Client: The target is a DUF4258 domain-containing protein from unclassified Elusimicrobiota: MVVTYTKHCEIRIKQRNLKKSYIEQTVLKPDKTIDSFGKRKLAQKKLFDKTLEVVFIQENNDFIIITAYWLTEVKE

The starting binder is this nanobody: EVQLVESGGGLVQAGESLRLSCAASGSLDNVEFWGWYRQPPGKQREGVAAIYANGEIVYAESVKGRFAISKANAKNTVYLQMNSLRPEDTAVYYCKVLDDDLAYWGQGTQVTVSS

Here is the predicted structure of the unmutated complex.
């Protein structure tokens, strides 16, 4: 199993002050997944009091991380 | 603080059209992405259509030619025109915006298509 980050993703992670460990926890043991567009999927995991969403492509046992960002809670 | 409010859902017969709207309250600084997703009964949420900041538009294969996504930047609003609706389009439809460092999901609007 290999987790690879695109150059774009590396820039965004730094800008957003995200740790790769959070991203890897999210794609390996997600709370929820969503089929997105093309080969992309979204993985969501609650970490602390926020939810991390990771956009990735999975090919066999390898993960390519496209981007990641926090979700805000929707007021209900 | 940004909230997304979807509207335009409802009950229609197959072959009819609906137009969904999703308006953001508050300020959006740098929108990278608007997307529409749907969750059919008993299934996982799936992507329907997206429009990116660079103008690129993507559709799920099942809706190409029937659905059209558009945006009104001055109104912080995204639209989904749904034509030639089918019973399998029945779902709760959600909008999503990625604004700079944060993404927001709406609460969803029900679309029901009867045969």
């Amino acid at each position: 199993m290999v987790v690879t980050y695109t150059k774009h993703c590396e820039i965004r992670i730094k800008q957003r002050n995200l740790k790769k460990s959070y991203i890897e926890q999210t794609v390996l043991k997600p709370d929820k997944t969503i089929d997105s567009f093309g080969k992309r999927k979204l993985a969501q995991k609650k970490l602390f009091d926020k939810t991390l969403e990771v956009v990735f492509i999975q090919e066999n046992n390898d993960f390519i991380i496209i981007t990641a960002y926090w979700l805000t809670e929707v007021k209900e | 603080e940004v909230q997304l409010v979807e509207s335009g859902g409802g009950l229609v017969q197959a072959g009819e059209s609906l137009r969904l709207s999703c308006a953001a309250s508050g300020s959006l600084d740098n929108v990278e992405f608007w997307g529409w997703y749907r969750q059919p009964p008993g299934k996982q949420r799936e992507g329907v259509a997206a429009i990116y900041a660079n103008g690129e538009i993507v559709y799920a294969e099942s809706v190409k030619g029937r659905f059209a996504i558009s945006k009104a930047n001055a109104k912080n609003t995204v639209y989904l025109q749904m034509n030639s609706l089918r019973p399998e389009d029945t779902a709760v439809y959600y909008c999503k915006v990625l604004d700079d460092d944060l993404a927001y999901w709406g609460q969803g609007t029900q679309v029901t298509v009867s045969s």

Where do they meet?

Consultant: The binder's CDR3 loop runs along target Y69 to T72, its framework and CDR2 cover target I34, F37 and L42, and it forms salt bridges with target R12, R16 and E53. Numbering is sequential along each chain, not by an antibody scheme. All structures and outcomes here are computed, with nothing measured in a lab.

Client: What about replacing binder Y to W at position 52, K to V at position 96 and A to V at position 103?

Consultant: Y52 grazes target R40, K96 bonds to target E53 and Y69, and A103 rests on Y69 while pairing with the backbone of target W70 and T72. Predicted binding is far weaker, with no reliable pose. The lost charge or crowding at 103 could be responsible.

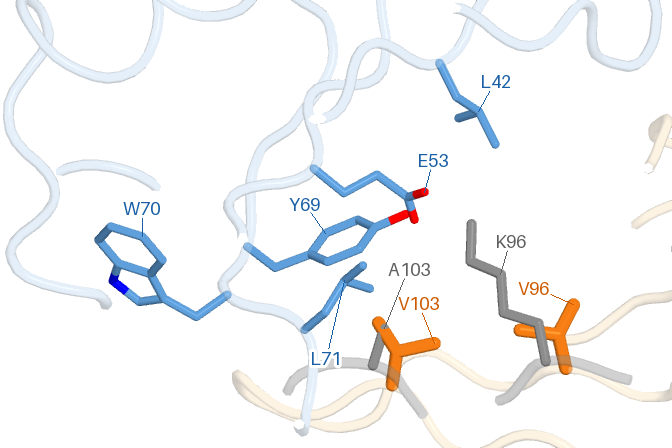
Replacements at binder positions 96 and 103 (old side chains gray, new orange) by target E53, Y69 and W70 (blue). Dashes in these pictures mark polar contacts in a single prediction; the text goes by what most predictions agree on, which may be fewer bonds.

Client: And V to A at position 58, K to F at position 96 and A to F at position 103?

Consultant: V58 lies against target F37, while K96 and A103 hold target E53 and the Y69 stretch. This mutant scores far below the starting design, which remains the parent, the best so far. No dependable pose emerges, and blame cannot be divided.

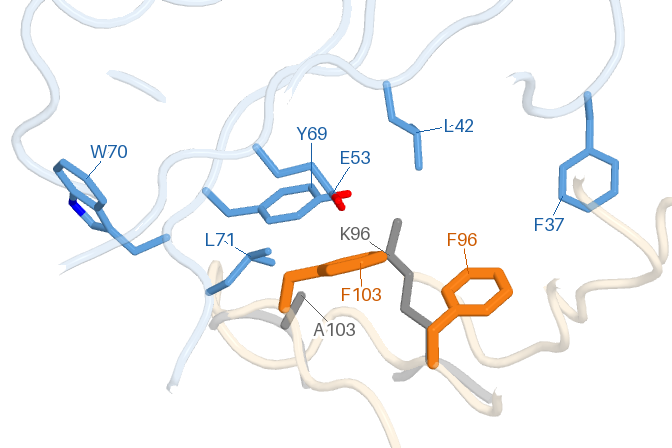
Phenylalanines at binder positions 96 and 103, overlaid on the parent's pose, near target E53 and Y69.

Client: What does D to Y at position 101 do?

Consultant: D101, in CDR3, leans on target R16. The modelled interface improves, and this mutant becomes the parent. Tyrosine brushes target Q15, R16 and Y69, so its broad ring may suit this surface, though such light contacts explain little.

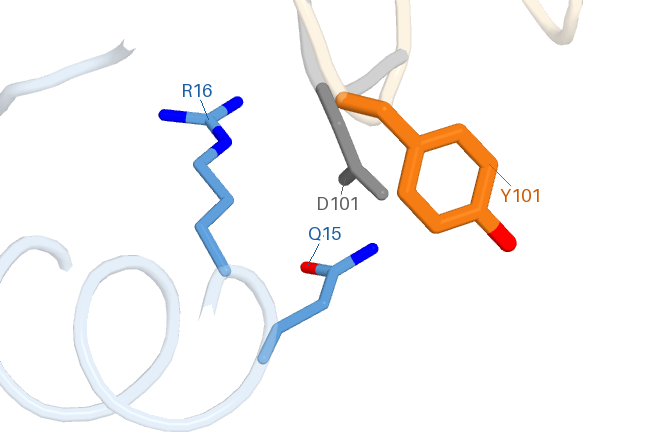
D to Y at position 101, beside target Q15 and R16.

Client: Next door, D to W at position 100?

Consultant: D100 has a backbone hydrogen bond with target R16. The replacement is predicted to be deleterious and is dropped. Tryptophan only skims R16, and the bond is gone, perhaps because its bulk shifts the loop.

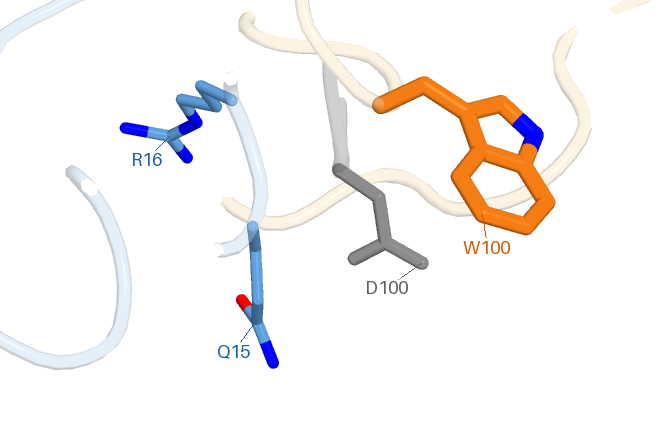
D to W at position 100, beside target Q15 and R16.

Client: How about Y to R at position 101, L to M at position 102 and A to V at position 103?

Consultant: Y101 brushes target Q15, R16 and Y69, L102 covers target W70 and T72, and A103 meets Y69 and W70. The mutant is a far poorer predicted binder, without a trustworthy pose even though K96 is intact. Valine may obstruct backbone pairing, or arginine may repel R16.

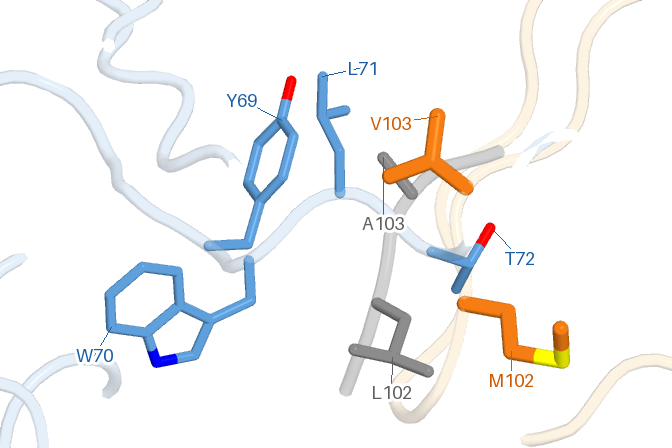
Methionine and valine replacements at binder positions 102 and 103, along target Y69 to T72.

Client: And Y to I at position 101 alone?

Consultant: Tyrosine has those light contacts with target Q15, R16 and Y69. Isoleucine scores below it, so tyrosine stays. The new side chain sits against R16 only, and binder W105 loses its packing with target E53. A ring may fit here better than a branched chain.

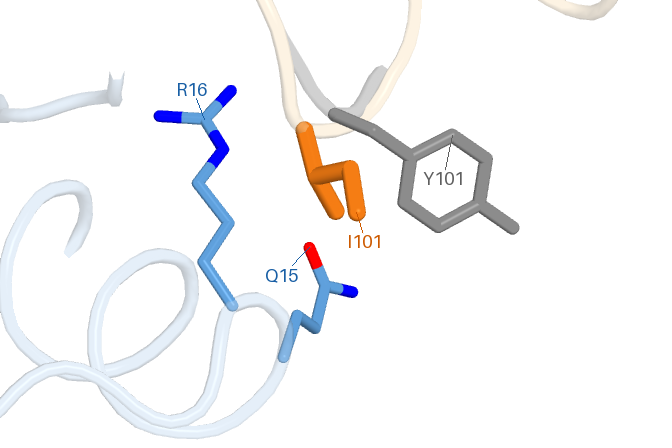
Y to I at position 101, near target Q15 and R16.

Client: In CDR2, what about Y to I at position 52?

Consultant: Y52 scarcely reaches target R40. Predicted binding is stronger, and I52 is carried forward. It has no lasting target contact, and binder Y37 stops packing against target F37, so the contacts do not explain the gain.

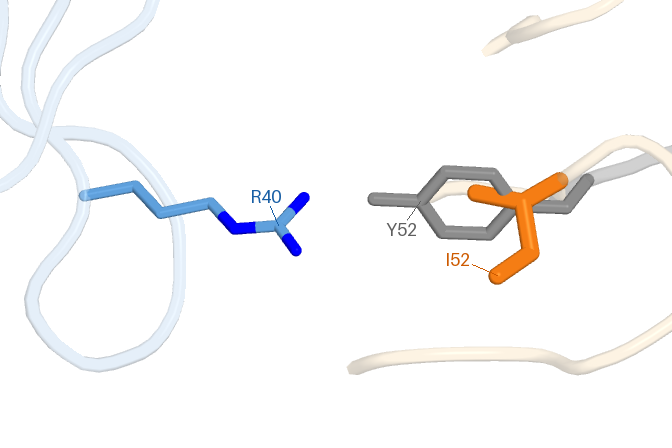
Y to I at position 52, with target R40.

Client: Suppose we combine Y to F at position 59, L to F at position 98 and D to K at position 100?

Consultant: Y59 grazes target F37, L98 rests on target Y69, and D100 bonds to target R16. The modelled interface deteriorates, so the parent stands. Those contacts persist and F98 also reaches R16, but binder E32 loses its salt bridge there. Extra bulk or positive charge may disturb this basic patch.

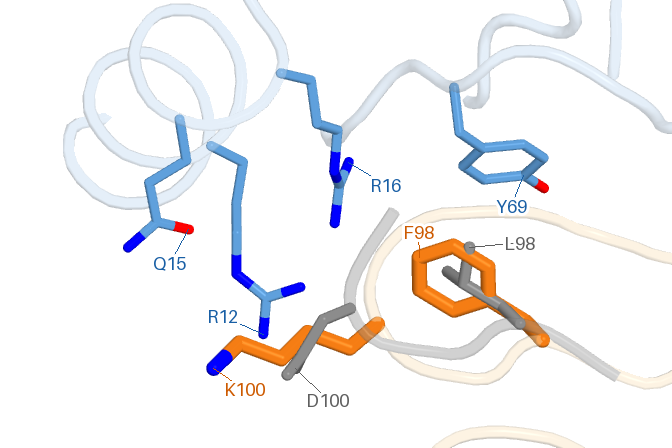
Phenylalanine and lysine replacements at binder positions 98 and 100, near target R12, R16 and Y69.

Client: In CDR1, E to P at position 32?

Consultant: E32 forms salt bridges with target R12 and R16. The proline mutant is a poorer predicted binder and is set aside. P32 makes no steady contact, although binder Y37 regains target F37. Losing the bridges without compensation may matter, as may proline's constrained backbone.

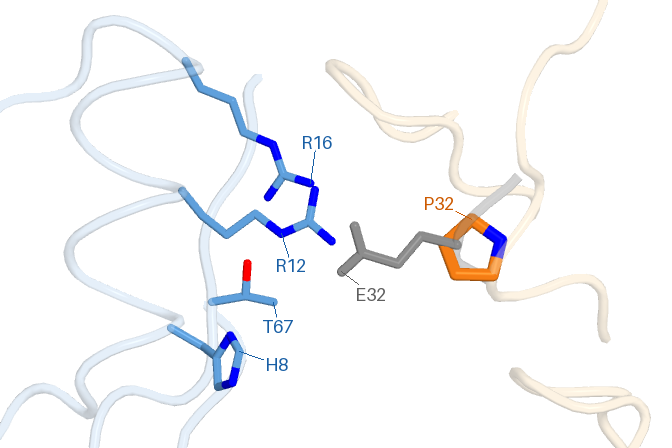
E to P at position 32, with target H8, R12, R16 and T67.

Client: What of K to R at position 96, D to G at position 100 and Y to R at position 104?

Consultant: K96 engages target E53 and Y69, D100 bonds to target R16, and Y104 lies on target T72. Predicted binding is much weaker, and the pose is uncertain. Keeping a positive charge at 96 is not enough in this combination, though any of the replacements could be at fault.

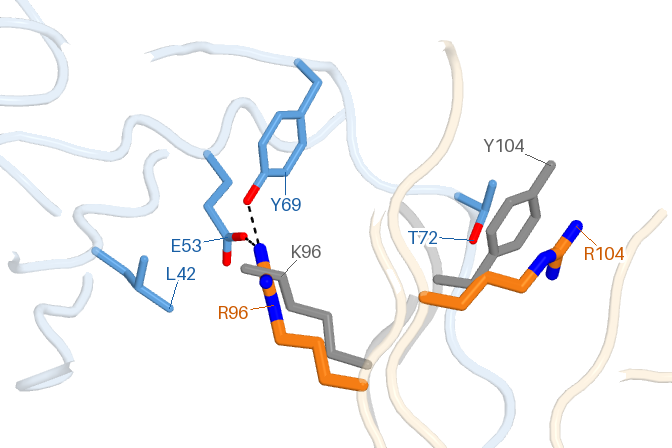
Arginine replacements at binder positions 96 and 104, near target E53, Y69 and T72.

Client: And E to L at position 32, L to A at position 102 and A to G at position 103?

Consultant: E32 pairs with target R12 and R16, L102 covers target W70 and T72, and A103 bonds to their backbone while touching Y69. This mutant scores above the parent and takes its place. L32 and A102 make only glancing contacts, G103 keeps the backbone bonds, and binder D100 gains a salt bridge with R12. Smaller residues may ease the backbone pairing, but their effect is not isolated.

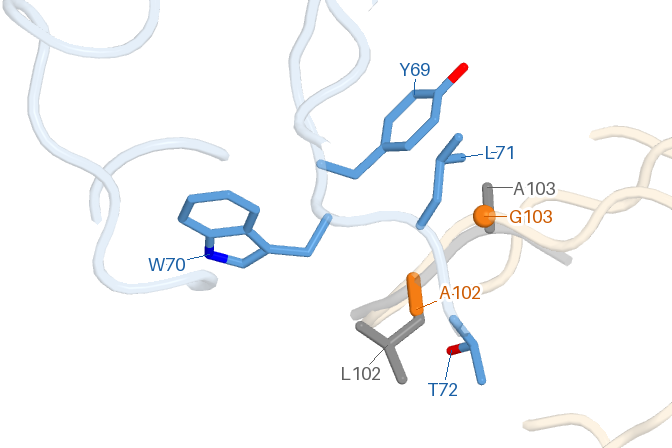
Alanine and glycine replacements at binder positions 102 and 103, along target Y69 to T72.

Client: Then K to F at position 96, A to M at position 102 and G to Y at position 103?

Consultant: K96 bonds to target E53 and Y69, A102 skims target Y69, W70 and T72, and G103 pairs with that backbone. The combination is predicted to be strongly deleterious, with no convincing pose. Removing the charge while filling a tight space is a plausible cause.

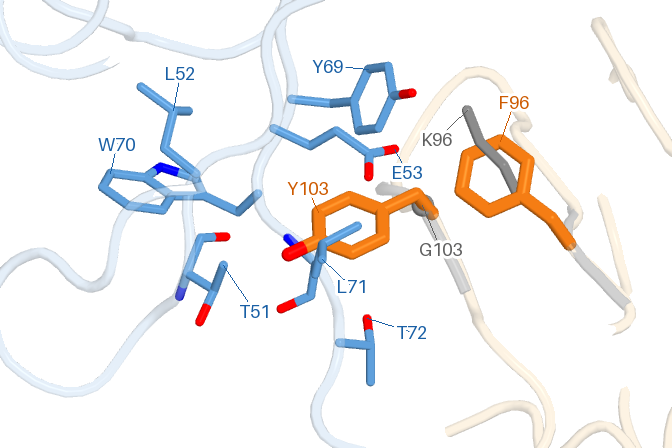
Phenylalanine and tyrosine at binder positions 96 and 103, overlaid on the parent's pose, near target E53, Y69 and W70.

Client: What does V to E at position 58 do?

Consultant: V58 sits against target F37. The replacement is predicted to be neutral and is not kept. Glutamate preserves that packing and adds a salt bridge with target R40, whose value may be offset by the cost of shedding water.

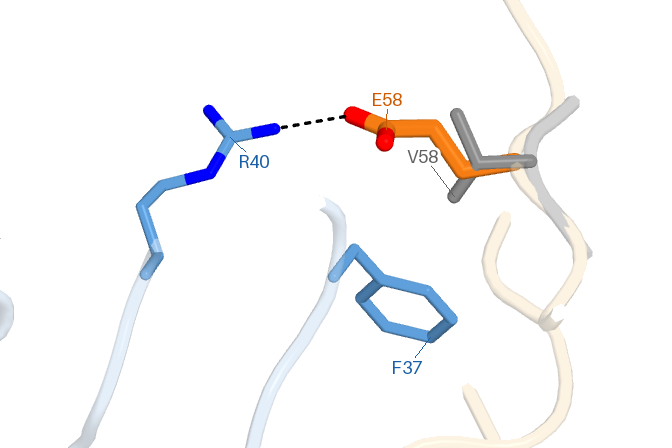
V to E at position 58, with target F37 and R40.

Client: And L to F at position 98 by itself?

Consultant: L98 rests on target Y69. The modelled interface deteriorates sharply, so leucine stays. F98 contacts target T67 and Y69, and binder D99 gains a backbone bond to target R16, but binder Q44 loses its hold on target T33. The larger ring may tilt the framework away.

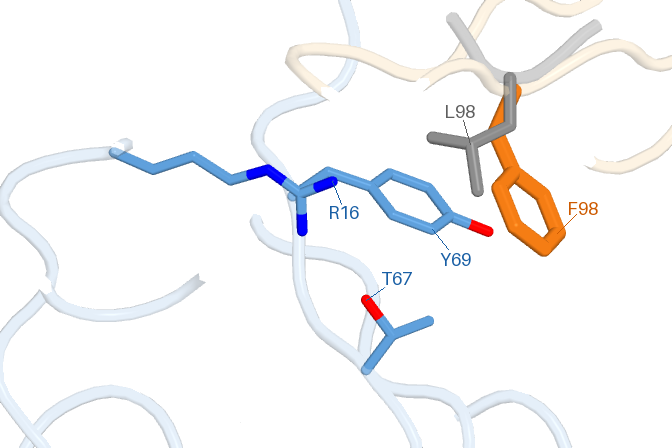
L to F at position 98, among target R16, T67 and Y69.

Client: How about D to L at position 100?

Consultant: D100 now has a salt bridge with target R12 besides its backbone bond with R16. The mutant scores about level with the parent, which is retained. Leucine keeps only the backbone bond, suggesting that the charge is dispensable.

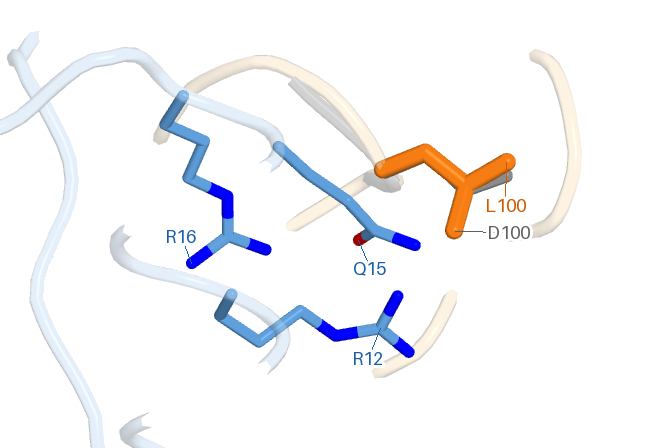
D to L at position 100, near target R12, Q15 and R16.

Client: What if we go back, L to E at position 32?

Consultant: L32 lightly touches target R12 and R16. Predicted binding is essentially unchanged, and L32 stays. Glutamate restores the salt bridges and hydrogen-bonds to target H8, while binder D99 gains a backbone bond to R16. The bridges seem to add little, so the earlier gain probably owes more to positions 102 and 103.

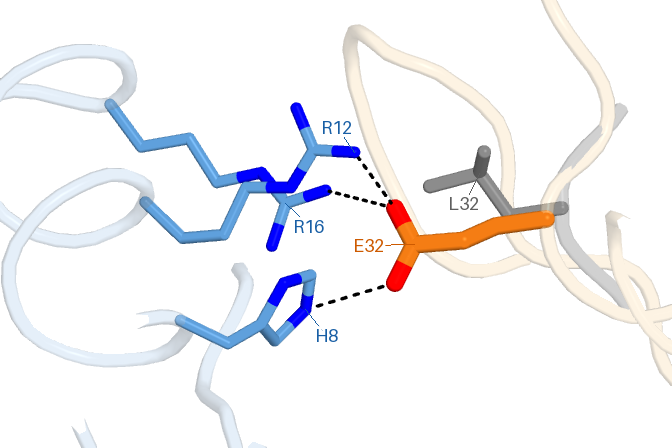
L to E at position 32, with target H8, R12 and R16.

Client: And W to M at position 34, E to G at position 56 and V to E at position 58?

Consultant: Binder W34 and E56 have no persistent target contact, and V58 touches target F37. This is a better predicted binder and the new parent. M34 and G56 stay off the target, while E58 keeps F37 and bridges to target R40. Binder E1 and V2 now engage target K75, and binder L4 meets target V74. Since E58 alone is neutral, the other replacements probably contribute, perhaps by adjusting how the binder sits.

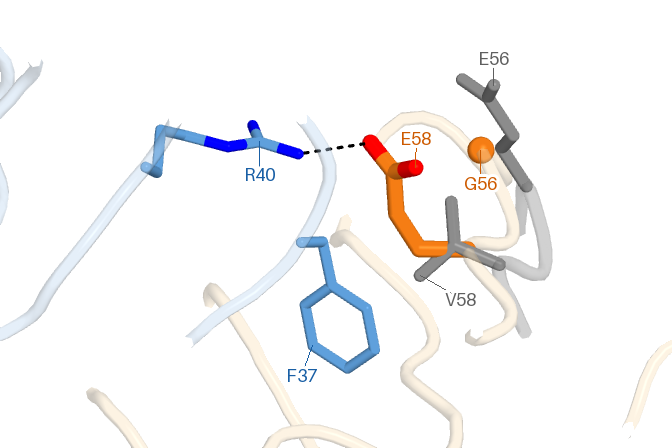
Glycine and glutamate replacements at binder positions 56 and 58, with target F37 and R40.

Client: What about G to S at position 103?

Consultant: G103 pairs with the backbone of target W70 and T72. Serine scores far below glycine and is rejected. It hydrogen-bonds to target E53 and presses on Y69, but the backbone pairing disappears, as do the contacts of binder E1, V2 and Q3 with target K75. Even a small polar side chain apparently pulls this segment out of line.

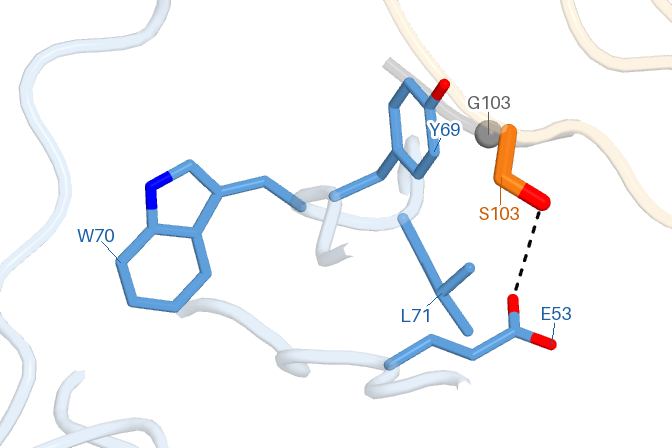
G to S at position 103, by target E53, Y69, W70 and L71.

Client: And F to S at position 33, D to S at position 100 and Y to F at position 104?

Consultant: F33 touches target F37, D100 engages target R12 and R16, and Y104 covers target T72 and V74. Together they are predicted to be neutral, so the parent stays. S33 lets go of F37, S100 keeps only the backbone bond, and binder E1 loses its bridge to target K75. F104 packs as tyrosine does, suggesting that the ring matters more than the hydroxyl.

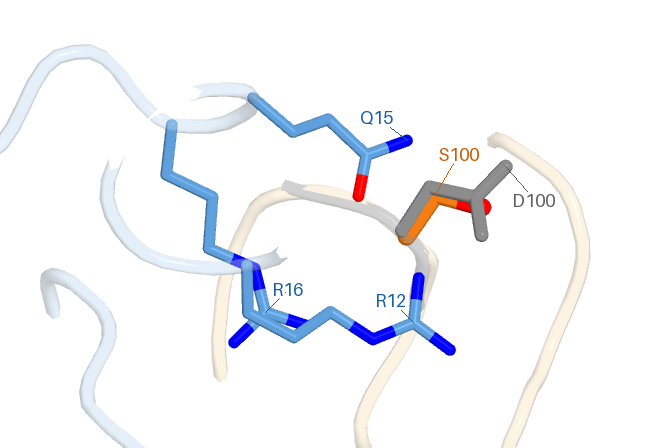
D to S at position 100, near target R12, Q15 and R16.

Client: Which design is best overall?

Consultant: The current parent, which carries L32, M34, I52, G56, E58, Y101, A102 and G103: EVQLVESGGGLVQAGESLRLSCAASGSLDNVLFMGWYRQPPGKQREGVAAIIANGGIEYAESVKGRFAISKANAKNTVYLQMNSLRPEDTAVYYCKVLDDYAGYWGQGTQVTVSS

Its predicted binding is far stronger than the starting design's, and its interface is modelled with confidence.

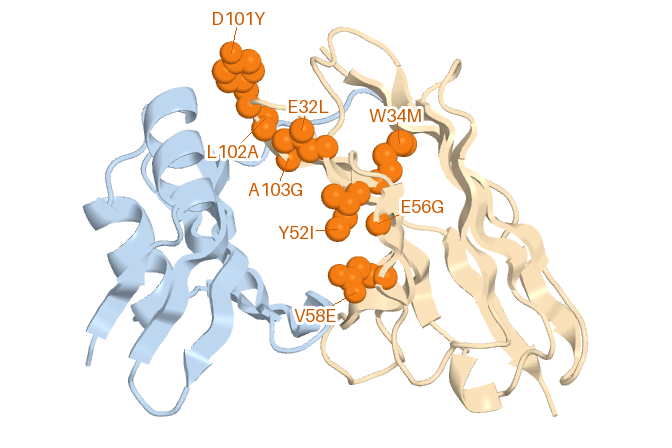
The whole final complex, with the target pale blue, the binder pale orange and side chains that differ from the start as orange spheres.

Client: So what does this target want from a binder?

Consultant: The predictions favor a CDR3 that pairs its backbone with target W70 and T72. Glycine or alanine at binder position 103 allows that, with glycine beside A102 doing best. They also favor K96 facing target E53, although it is never replaced alone, leucine at 98 against target Y69, and tyrosine at 101. Position 100 tolerates losing its charge, and position 32 accepts leucine or glutamate.

Around that core, the models place an aromatic ring at 104 on target T72 and V74, binder Y37 and W105 over target I34 and L42, and the binder's N-terminus along target V74 and K75. Isoleucine is preferred to tyrosine at 52, for unclear reasons.

The predictions argue against serine at 103, phenylalanine at 98, tryptophan at 100 and proline at 32, and against combinations that remove K96 or put bulk at 103. An added salt bridge alone brings no clear predicted gain at 32 or 58, so preserving the close backbone fit appears to matter more.